Designing a nanobody against ribosomal protein uL1

The target was large ribosomal subunit protein uL1 from Methanobrevibacter smithii: MTQEVLEAVKEAKEQSKPRNFTQSVDMIVNIRDLDVKKPENRFNEEVTLPNGRGKEVKIGVIADGELIVQAKDAGVALVINKADLEELGKDRKAAKKAANSVDFFIAQADMMPLVGRFLGPILGPRNKMPKPVPASIKLDPLLERLQSTVKVGIKQQPAIQIIVGSQDMSDEDLAENIETVLTVLDRHLDKGRNQIKSMFIKTTMGPIVRVI

The starting binder was a 125-residue nanobody: EVQLVESGGGLVQPGGSLRLSCAASGFTIQFNLVSWVRQAPGKGLEWIGRINVTGSTRYNPSLKSLVTISRDNSKNTLYLQMNSLRAEDTATYYCAKGNKNATSSSNPLALLAYWGQGTTVTVSS

Folding the sequences together gives this model.
Amino acid sequence: MTQEVLEAVKEAKEQSKPRNFTQSVDMIVNIRDLDVKKPENRFNEEVTLPNGRGKEVKIGVIADGELIVQAKDAGVALVINKADLEELGKDRKAAKKAANSVDFFIAQADMMPLVGRFLGPILGPRNKMPKPVPASIKLDPLLERLQSTVKVGIKQQPAIQIIVGSQDMSDEDLAENIETVLTVLDRHLDKGRNQIKSMFIKTTMGPIVRVI
Amino acid sequence: EVQLVESGGGLVQPGGSLRLSCAASGFTIQFNLVSWVRQAPGKGLEWIGRINVTGSTRYNPSLKSLVTISRDNSKNTLYLQMNSLRAEDTATYYCAKGNKNATSSSNPLALLAYWGQGTTVTVSS
């Protein structure tokens, strides 16, 4: 855990005005010397934040049969069956609202062609295409794992912006989450952390704080 | 139903060692931050430490040299190893976790919503 990250987390929280809600803490990284048109320079990785996100992660489940029953019993943020999928395909405004209401989607694997048809144009650009799962999966362990998961990736821009926690978390726990993301980036970049052009930390509505 | 059941307490001589267990049910211990906390007779709660989702631990600095937290994910069980026990380590020991799938740890005792019944450790000659 670097001292520079820890001090930047502390400052980002100090410069953030109190609100009636707990703000996320975001990490922004810009990368130099990376041609994102080359497929080998793109990635999307699910990363476990060791100290969690500090807030409930909202999960949407697209399923039928037993899996949709498990989703309802677990109280997930959004449940979409086959008929709901078709209705969302007809109503772009409703589809965007649904996409924006959850952080992750899970879909029964055999429904993925329908998801692609009806929601692909909305979910794909938002990096929210569902995680396909077998109809027989036990949903609760997966839902628990996703509570500490973020997607880290490079697609169209040599930059990432991701949630690394919330302002209620200790500075040390936030710094550990940030260092975990940096370790993932280091693995995917040819020159590792030397390719980081700049890095900032902020709360949702707070000003940026430069780290690199 | 979320449940935490501590065991392994008892009478131990000064200088002795003891391993406490916390059996978890109704949630997956691997995907939750779970803490050990103690309360000496007539005293307030003292946070001992916690294990995070990836197995990394953080300890109360005053206890760091005396305790080790570990877990066995296949048994859904958390452990507290205590060594070189002293009379002042006499306490009821609890394991505890947060609520609503939140994993915040900004205050070690804050947001701990589910508590076990505790197991009592007495350190006496």

The site centred on target loop residues P50 and N51, met mainly by the binder's CDR2. That CDR also reached the target's acidic D173 and E176, while CDR1 lay against target E144 and R145. Numbering runs sequentially along each chain, with no antibody scheme. None of these binders was made or tested; all structures and binding effects were computed.

1. The first candidate carried T103N and S105L in CDR3. T103 had grazed target N51, and S105 target M169 and S170. With these substitutions, the predicted interaction was essentially undisturbed, and the starting design remained the running best. Neither new side chain could be placed reliably.

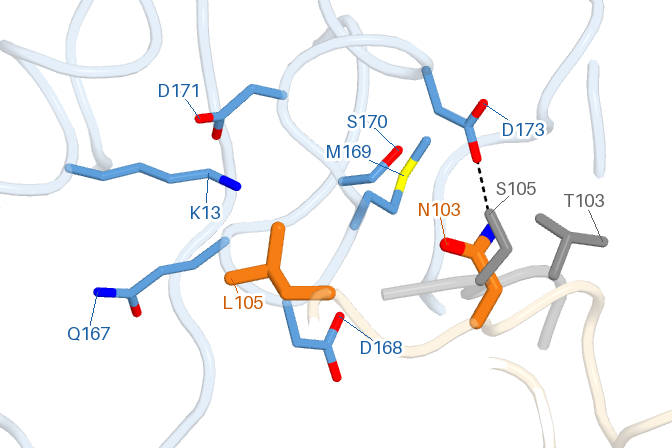
S105L and T103N near target M169 and S170, with the old binder overlaid on the new pose, old side chains gray, new ones orange and target residues blue. The close-ups each come from a single predicted structure, whose polar contacts are dashed; a bond that most other predictions lack is treated as absent in the text.

2. Next came F31H, N52R and T103H. F31 had rested against target E144 and R145, N52 had hydrogen-bonded to target N51 and the P50 backbone, and T103 had brushed target N51. Scored against the target, this variant showed a predicted loss in affinity and was dropped. Its pose was uncertain; losing N52's bonds may have contributed.

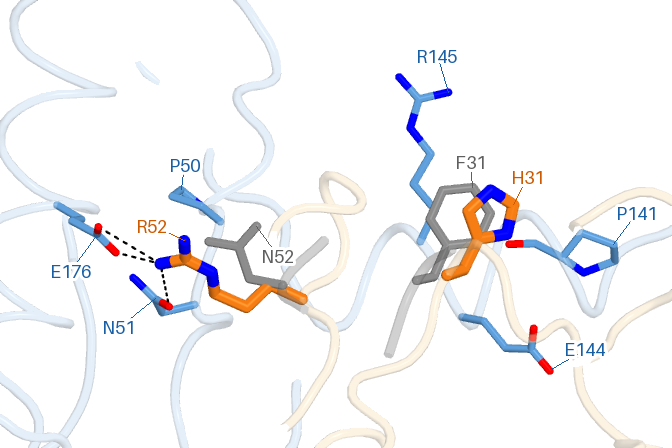
F31H and N52R with target P50, N51, E144 and R145.

3. R50Y and V53R altered CDR2. R50 had hydrogen-bonded to target N51 and salt-bridged target D173; V53 had met target T48 and P50, bonding backbone to backbone with the latter. Compared with the running best, this binder lost predicted affinity and was set aside. Its geometry was unresolved, but removing a charge pair or crowding the proline could have been costly.

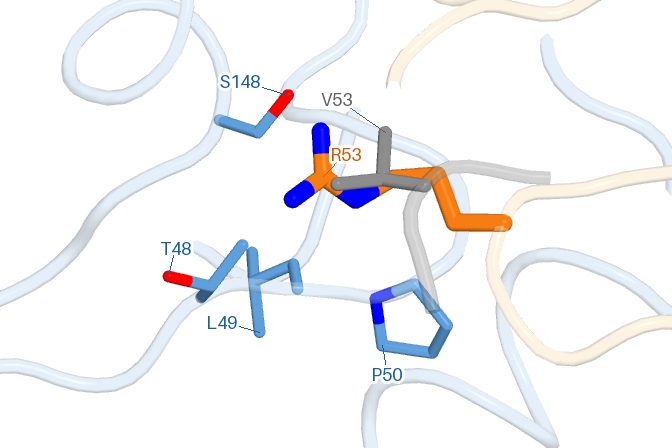
V53R beside target T48 and P50.

4. This candidate combined F31Y, N101S and N107Y. F31 had contacted target E144 and R145, N101 had met target Q147, and N107 lacked a steady partner. Due to these substitutions, the predicted interaction was reinforced, and all were carried forward. Y31 kept the same partners, S101 skimmed target G54 and K55, and Y107 stayed free. Binder K100 gained a salt bridge to target E56, so the benefit may have been indirect.

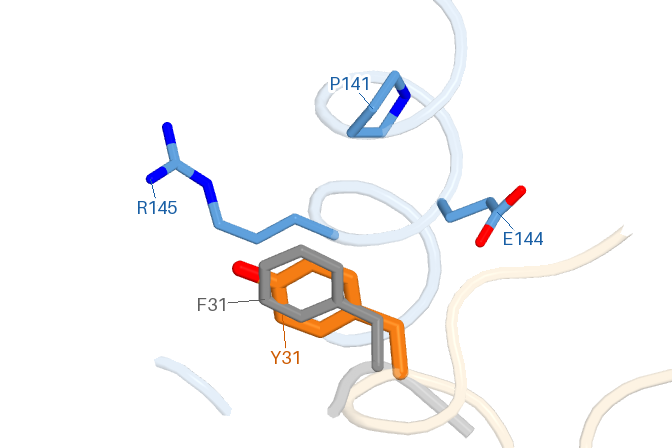
F31Y with target P141, E144 and R145.

5. S56N and T103N replaced a serine hydrogen-bonded to target E176 and a threonine grazing target N51. The variant showed a large predicted loss in affinity and was discarded. No dependable pose emerged to explain it.

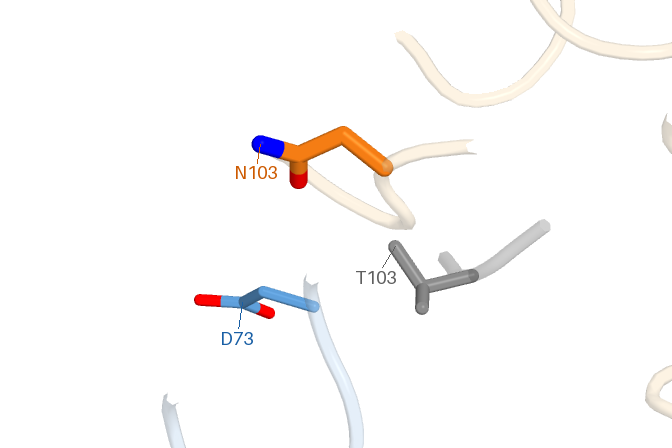
T103N and target D73, with the old binder overlaid on the new pose.

6. V53L and P108R changed the valine against target T48 and P50 and a proline without steady target contact. Relative to the running best, this binder gained predicted affinity and took its place. L53 kept the contact and backbone bond with target P50, R108 brushed target D168, and binder Y107 settled against target S170, although binder K100's salt bridge disappeared. Positive charge near the aspartate may have helped.

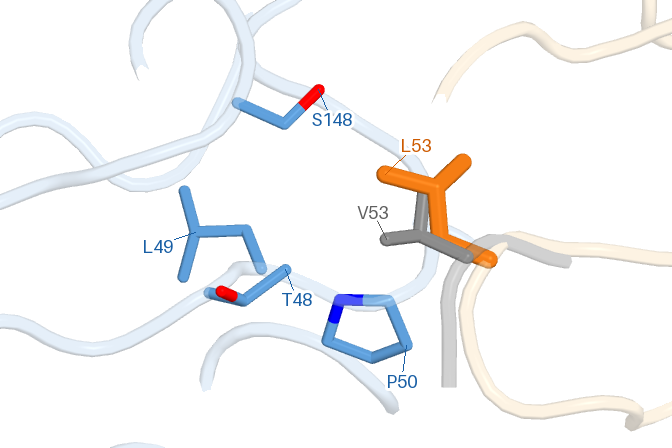
V53L with target T48, L49 and P50.

7. K100Y and L111Y followed. K100 had lightly touched target E56, A74, G75 and Q147, while L111 had leaned on target D168. With both substitutions, the predicted interaction was severely undermined, and neither was kept. The new contacts were uncertain; perhaps the rings did not fit.

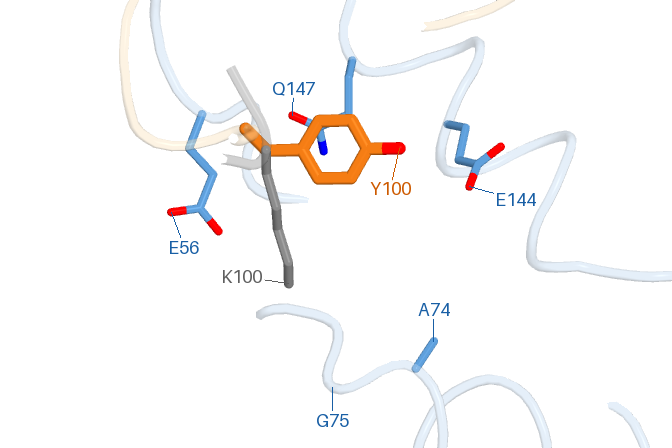
K100Y near target E56, G75 and Q147.

8. F27H and T54F changed residues that had grazed target E144 and rested on target P50, respectively. Against the target, the variant showed about the same computed affinity and was not adopted. H27 stayed peripheral, while F54 spread across target T48, P50 and T180. Hydrogen bonds lost by binder N32 and N52 may have offset the broader contact.

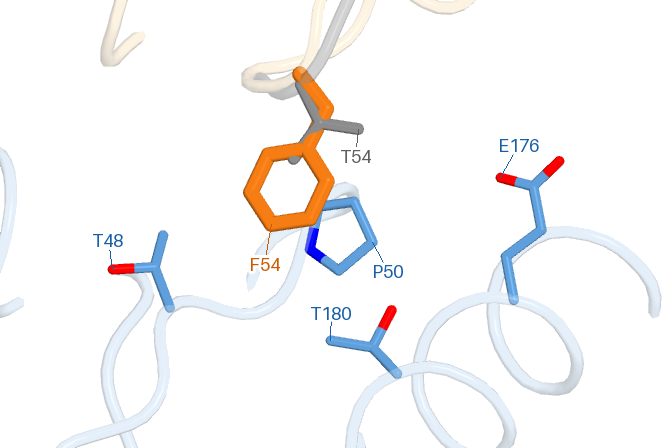
T54F with target T48, P50 and T180.

9. F27Y came with A102L. F27 had brushed target E144, and A102 the target's N51–G54 loop and S148. In comparison to the running best, predicted affinity was essentially unchanged, so neither stayed. L102 lay against target G54 and binder K100 regained its bridge to target E56, but these contacts brought no evident benefit.

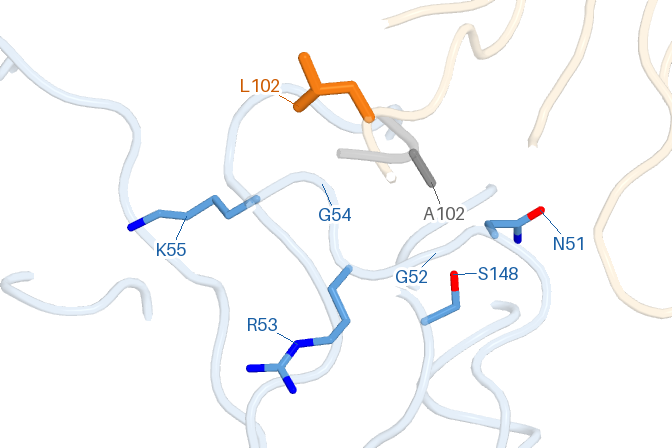
A102L beside target G52, R53 and G54.

10. T57A and L111R replaced a threonine with no steady partner and the leucine against target D168. Due to this pair, the predicted interaction was slightly reinforced, giving a new running best. A57 remained free, while R111 salt-bridged target D168. That charge pairing was the likelier cause, though it was not isolated, and binder N52 lost its bond to target N51.

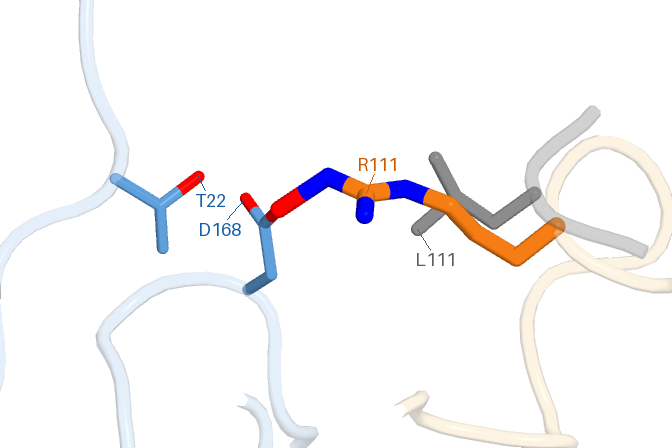
L111R with target T22 and D168.

11. T54V and A102D altered residues that had rested on target P50 and skimmed target G54, respectively. Scored against the target, the variant showed no real change in predicted affinity and was left behind. Both new residues kept those contacts, suggesting that T54's hydroxyl was dispensable.

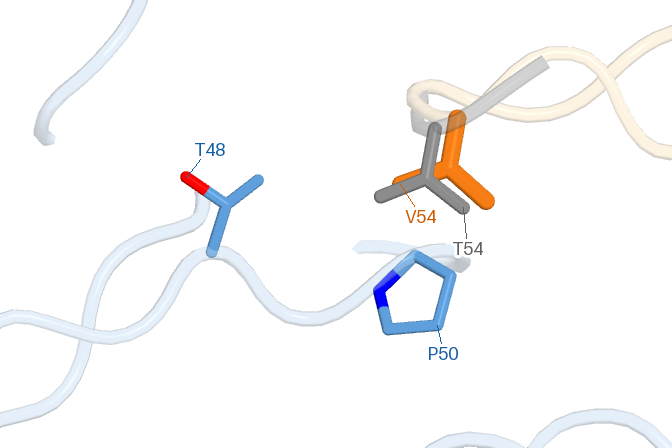
T54V beside target T48 and P50.

12. Next were T103R and Y107A. T103 had grazed target R53, G54 and Q147; Y107 had bonded to the target's D168 backbone and covered its M169 and S170. This binder roughly matched the running best in predicted affinity and did not replace it. R103 met target K55 and salt-bridged target E56, while A107 lost contact, so gains and losses may have cancelled.

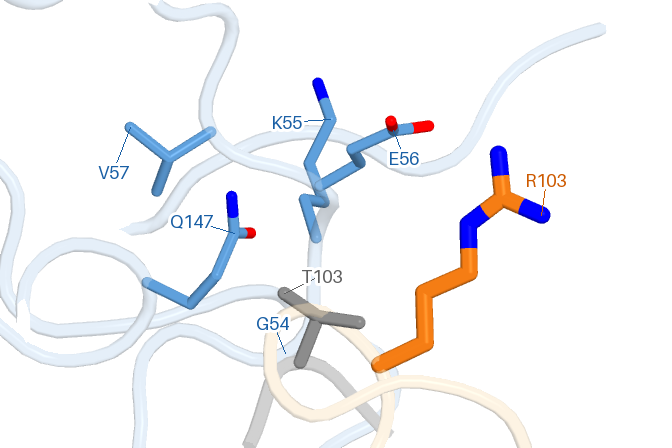
T103R with target K55 and E56.

13. L53M accompanied T103N. L53 had contacted target T48 and P50, and T103 had brushed target R53, G54 and Q147. The modelled interaction was largely undisturbed, and the running best stood. M53 reached target S148 and kept the backbone bond to target P50, which evidently tolerated several nonpolar side chains. N103 made only glancing contacts.

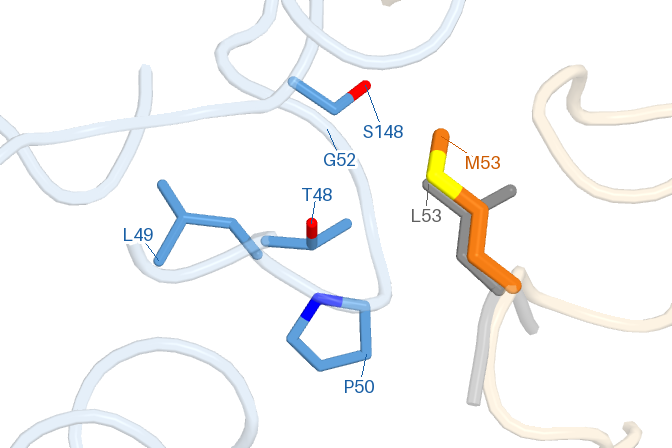
L53M with target T48, P50 and S148.

14. S56Y and R58Y changed a serine grazing target E176 and an arginine that lay against target E172 and salt-bridged target D173 and E176. The variant showed a large loss in predicted affinity and was dropped. Its pose was unreliable, but neutral tyrosine could not replace those salt bridges, a plausible part of the cost.

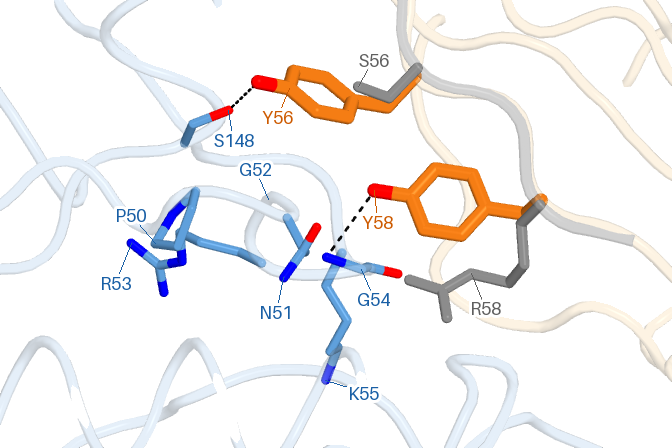
R58Y and S56Y with target P50 through K55, the old binder overlaid on the new pose.

15. S56N and T103N returned, with S56 now lightly touching target E176, and T103 target R53, G54 and Q147. Compared with the running best, this binder gained slightly in predicted affinity and was adopted. N56 hydrogen-bonded to target E176, N103 stayed loosely engaged, and binder R108 settled against target D168. The contrast with candidate 5 suggested that intervening substitutions had changed how this pair fitted.

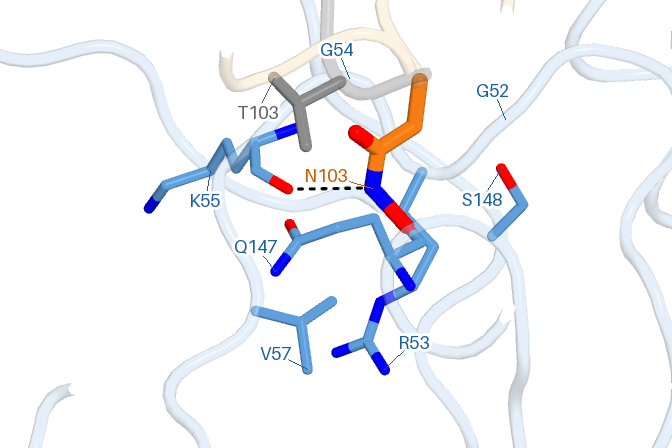
T103N near target G54, Q147 and S148.

16. Y31Q and N103Y replaced a ring against target P141, E144 and R145 and an asparagine skimming target N51, G54, Q147 and S148. Due to these substitutions, the predicted interaction was undermined, and neither was kept. Q31 no longer reached target P141. Y103 hydrogen-bonded to target S170 and D173, while binder Y107 lost target S170. Losing the CDR1 ring or rearranging CDR3 may have outweighed the new bonds.

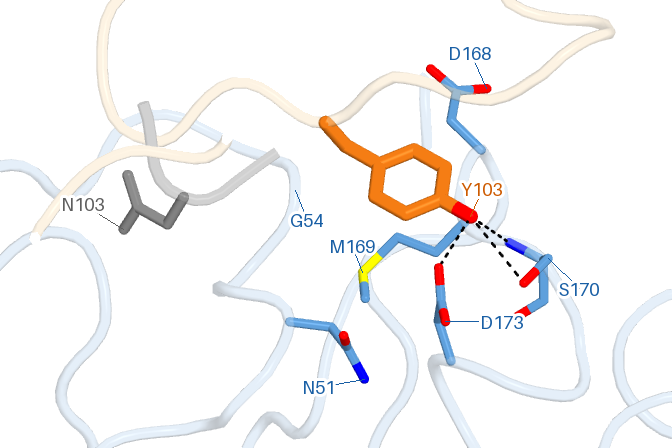
N103Y with target D168, M169, S170 and D173, the old binder overlaid on the new pose.

The overall best was candidate 15, predicted to bind far better than the start, with moderate confidence in its interface: EVQLVESGGGLVQPGGSLRLSCAASGFTIQYNLVSWVRQAPGKGLEWIGRINLTGNARYNPSLKSLVTISRDNSKNTLYLQMNSLRAEDTATYYCAKGNKSANSSSYRLARLAYWGQGTTVTVSS

It carried F31Y, V53L, S56N, T57A, N101S, T103N, N107Y, P108R and L111R.

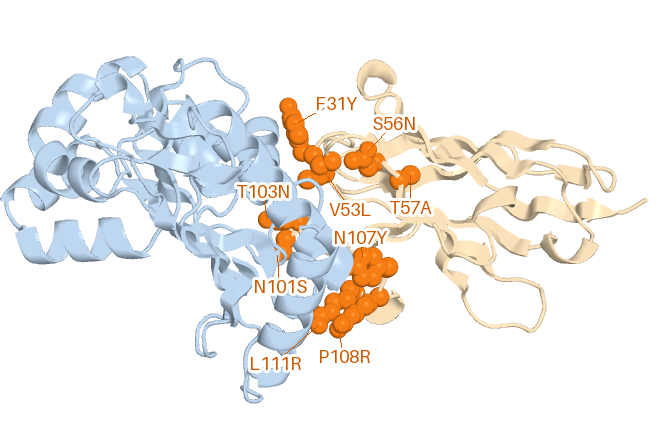
The final complex, with the target pale blue, the binder pale orange and substituted side chains as orange spheres.

The predictions favored positive charge facing the target's acids: binder R50 and R58 at target D173, R58 also at target E176, K100 at target E56, and R108 and R111 at target D168. Around target P50 and N51, they favored a nonpolar binder residue 53 with its backbone bond intact, supported by binder L33 and N52. An aromatic binder residue 31 suited the target's P141–R145 stretch, with polar binder T28 and N32 bonding to target E144, and N56 to target E176.

Binder positions 27, 54 and 102 tolerated the changes tried, and extra contacts alone did not ensure a predicted gain. Because substitutions came in groups, individual lessons remained inferences. Still, the predictions argued against trading the binder's salt-bridging residues for tyrosine, putting arginine at 52 or 53, or giving up phenylalanine or tyrosine at 31.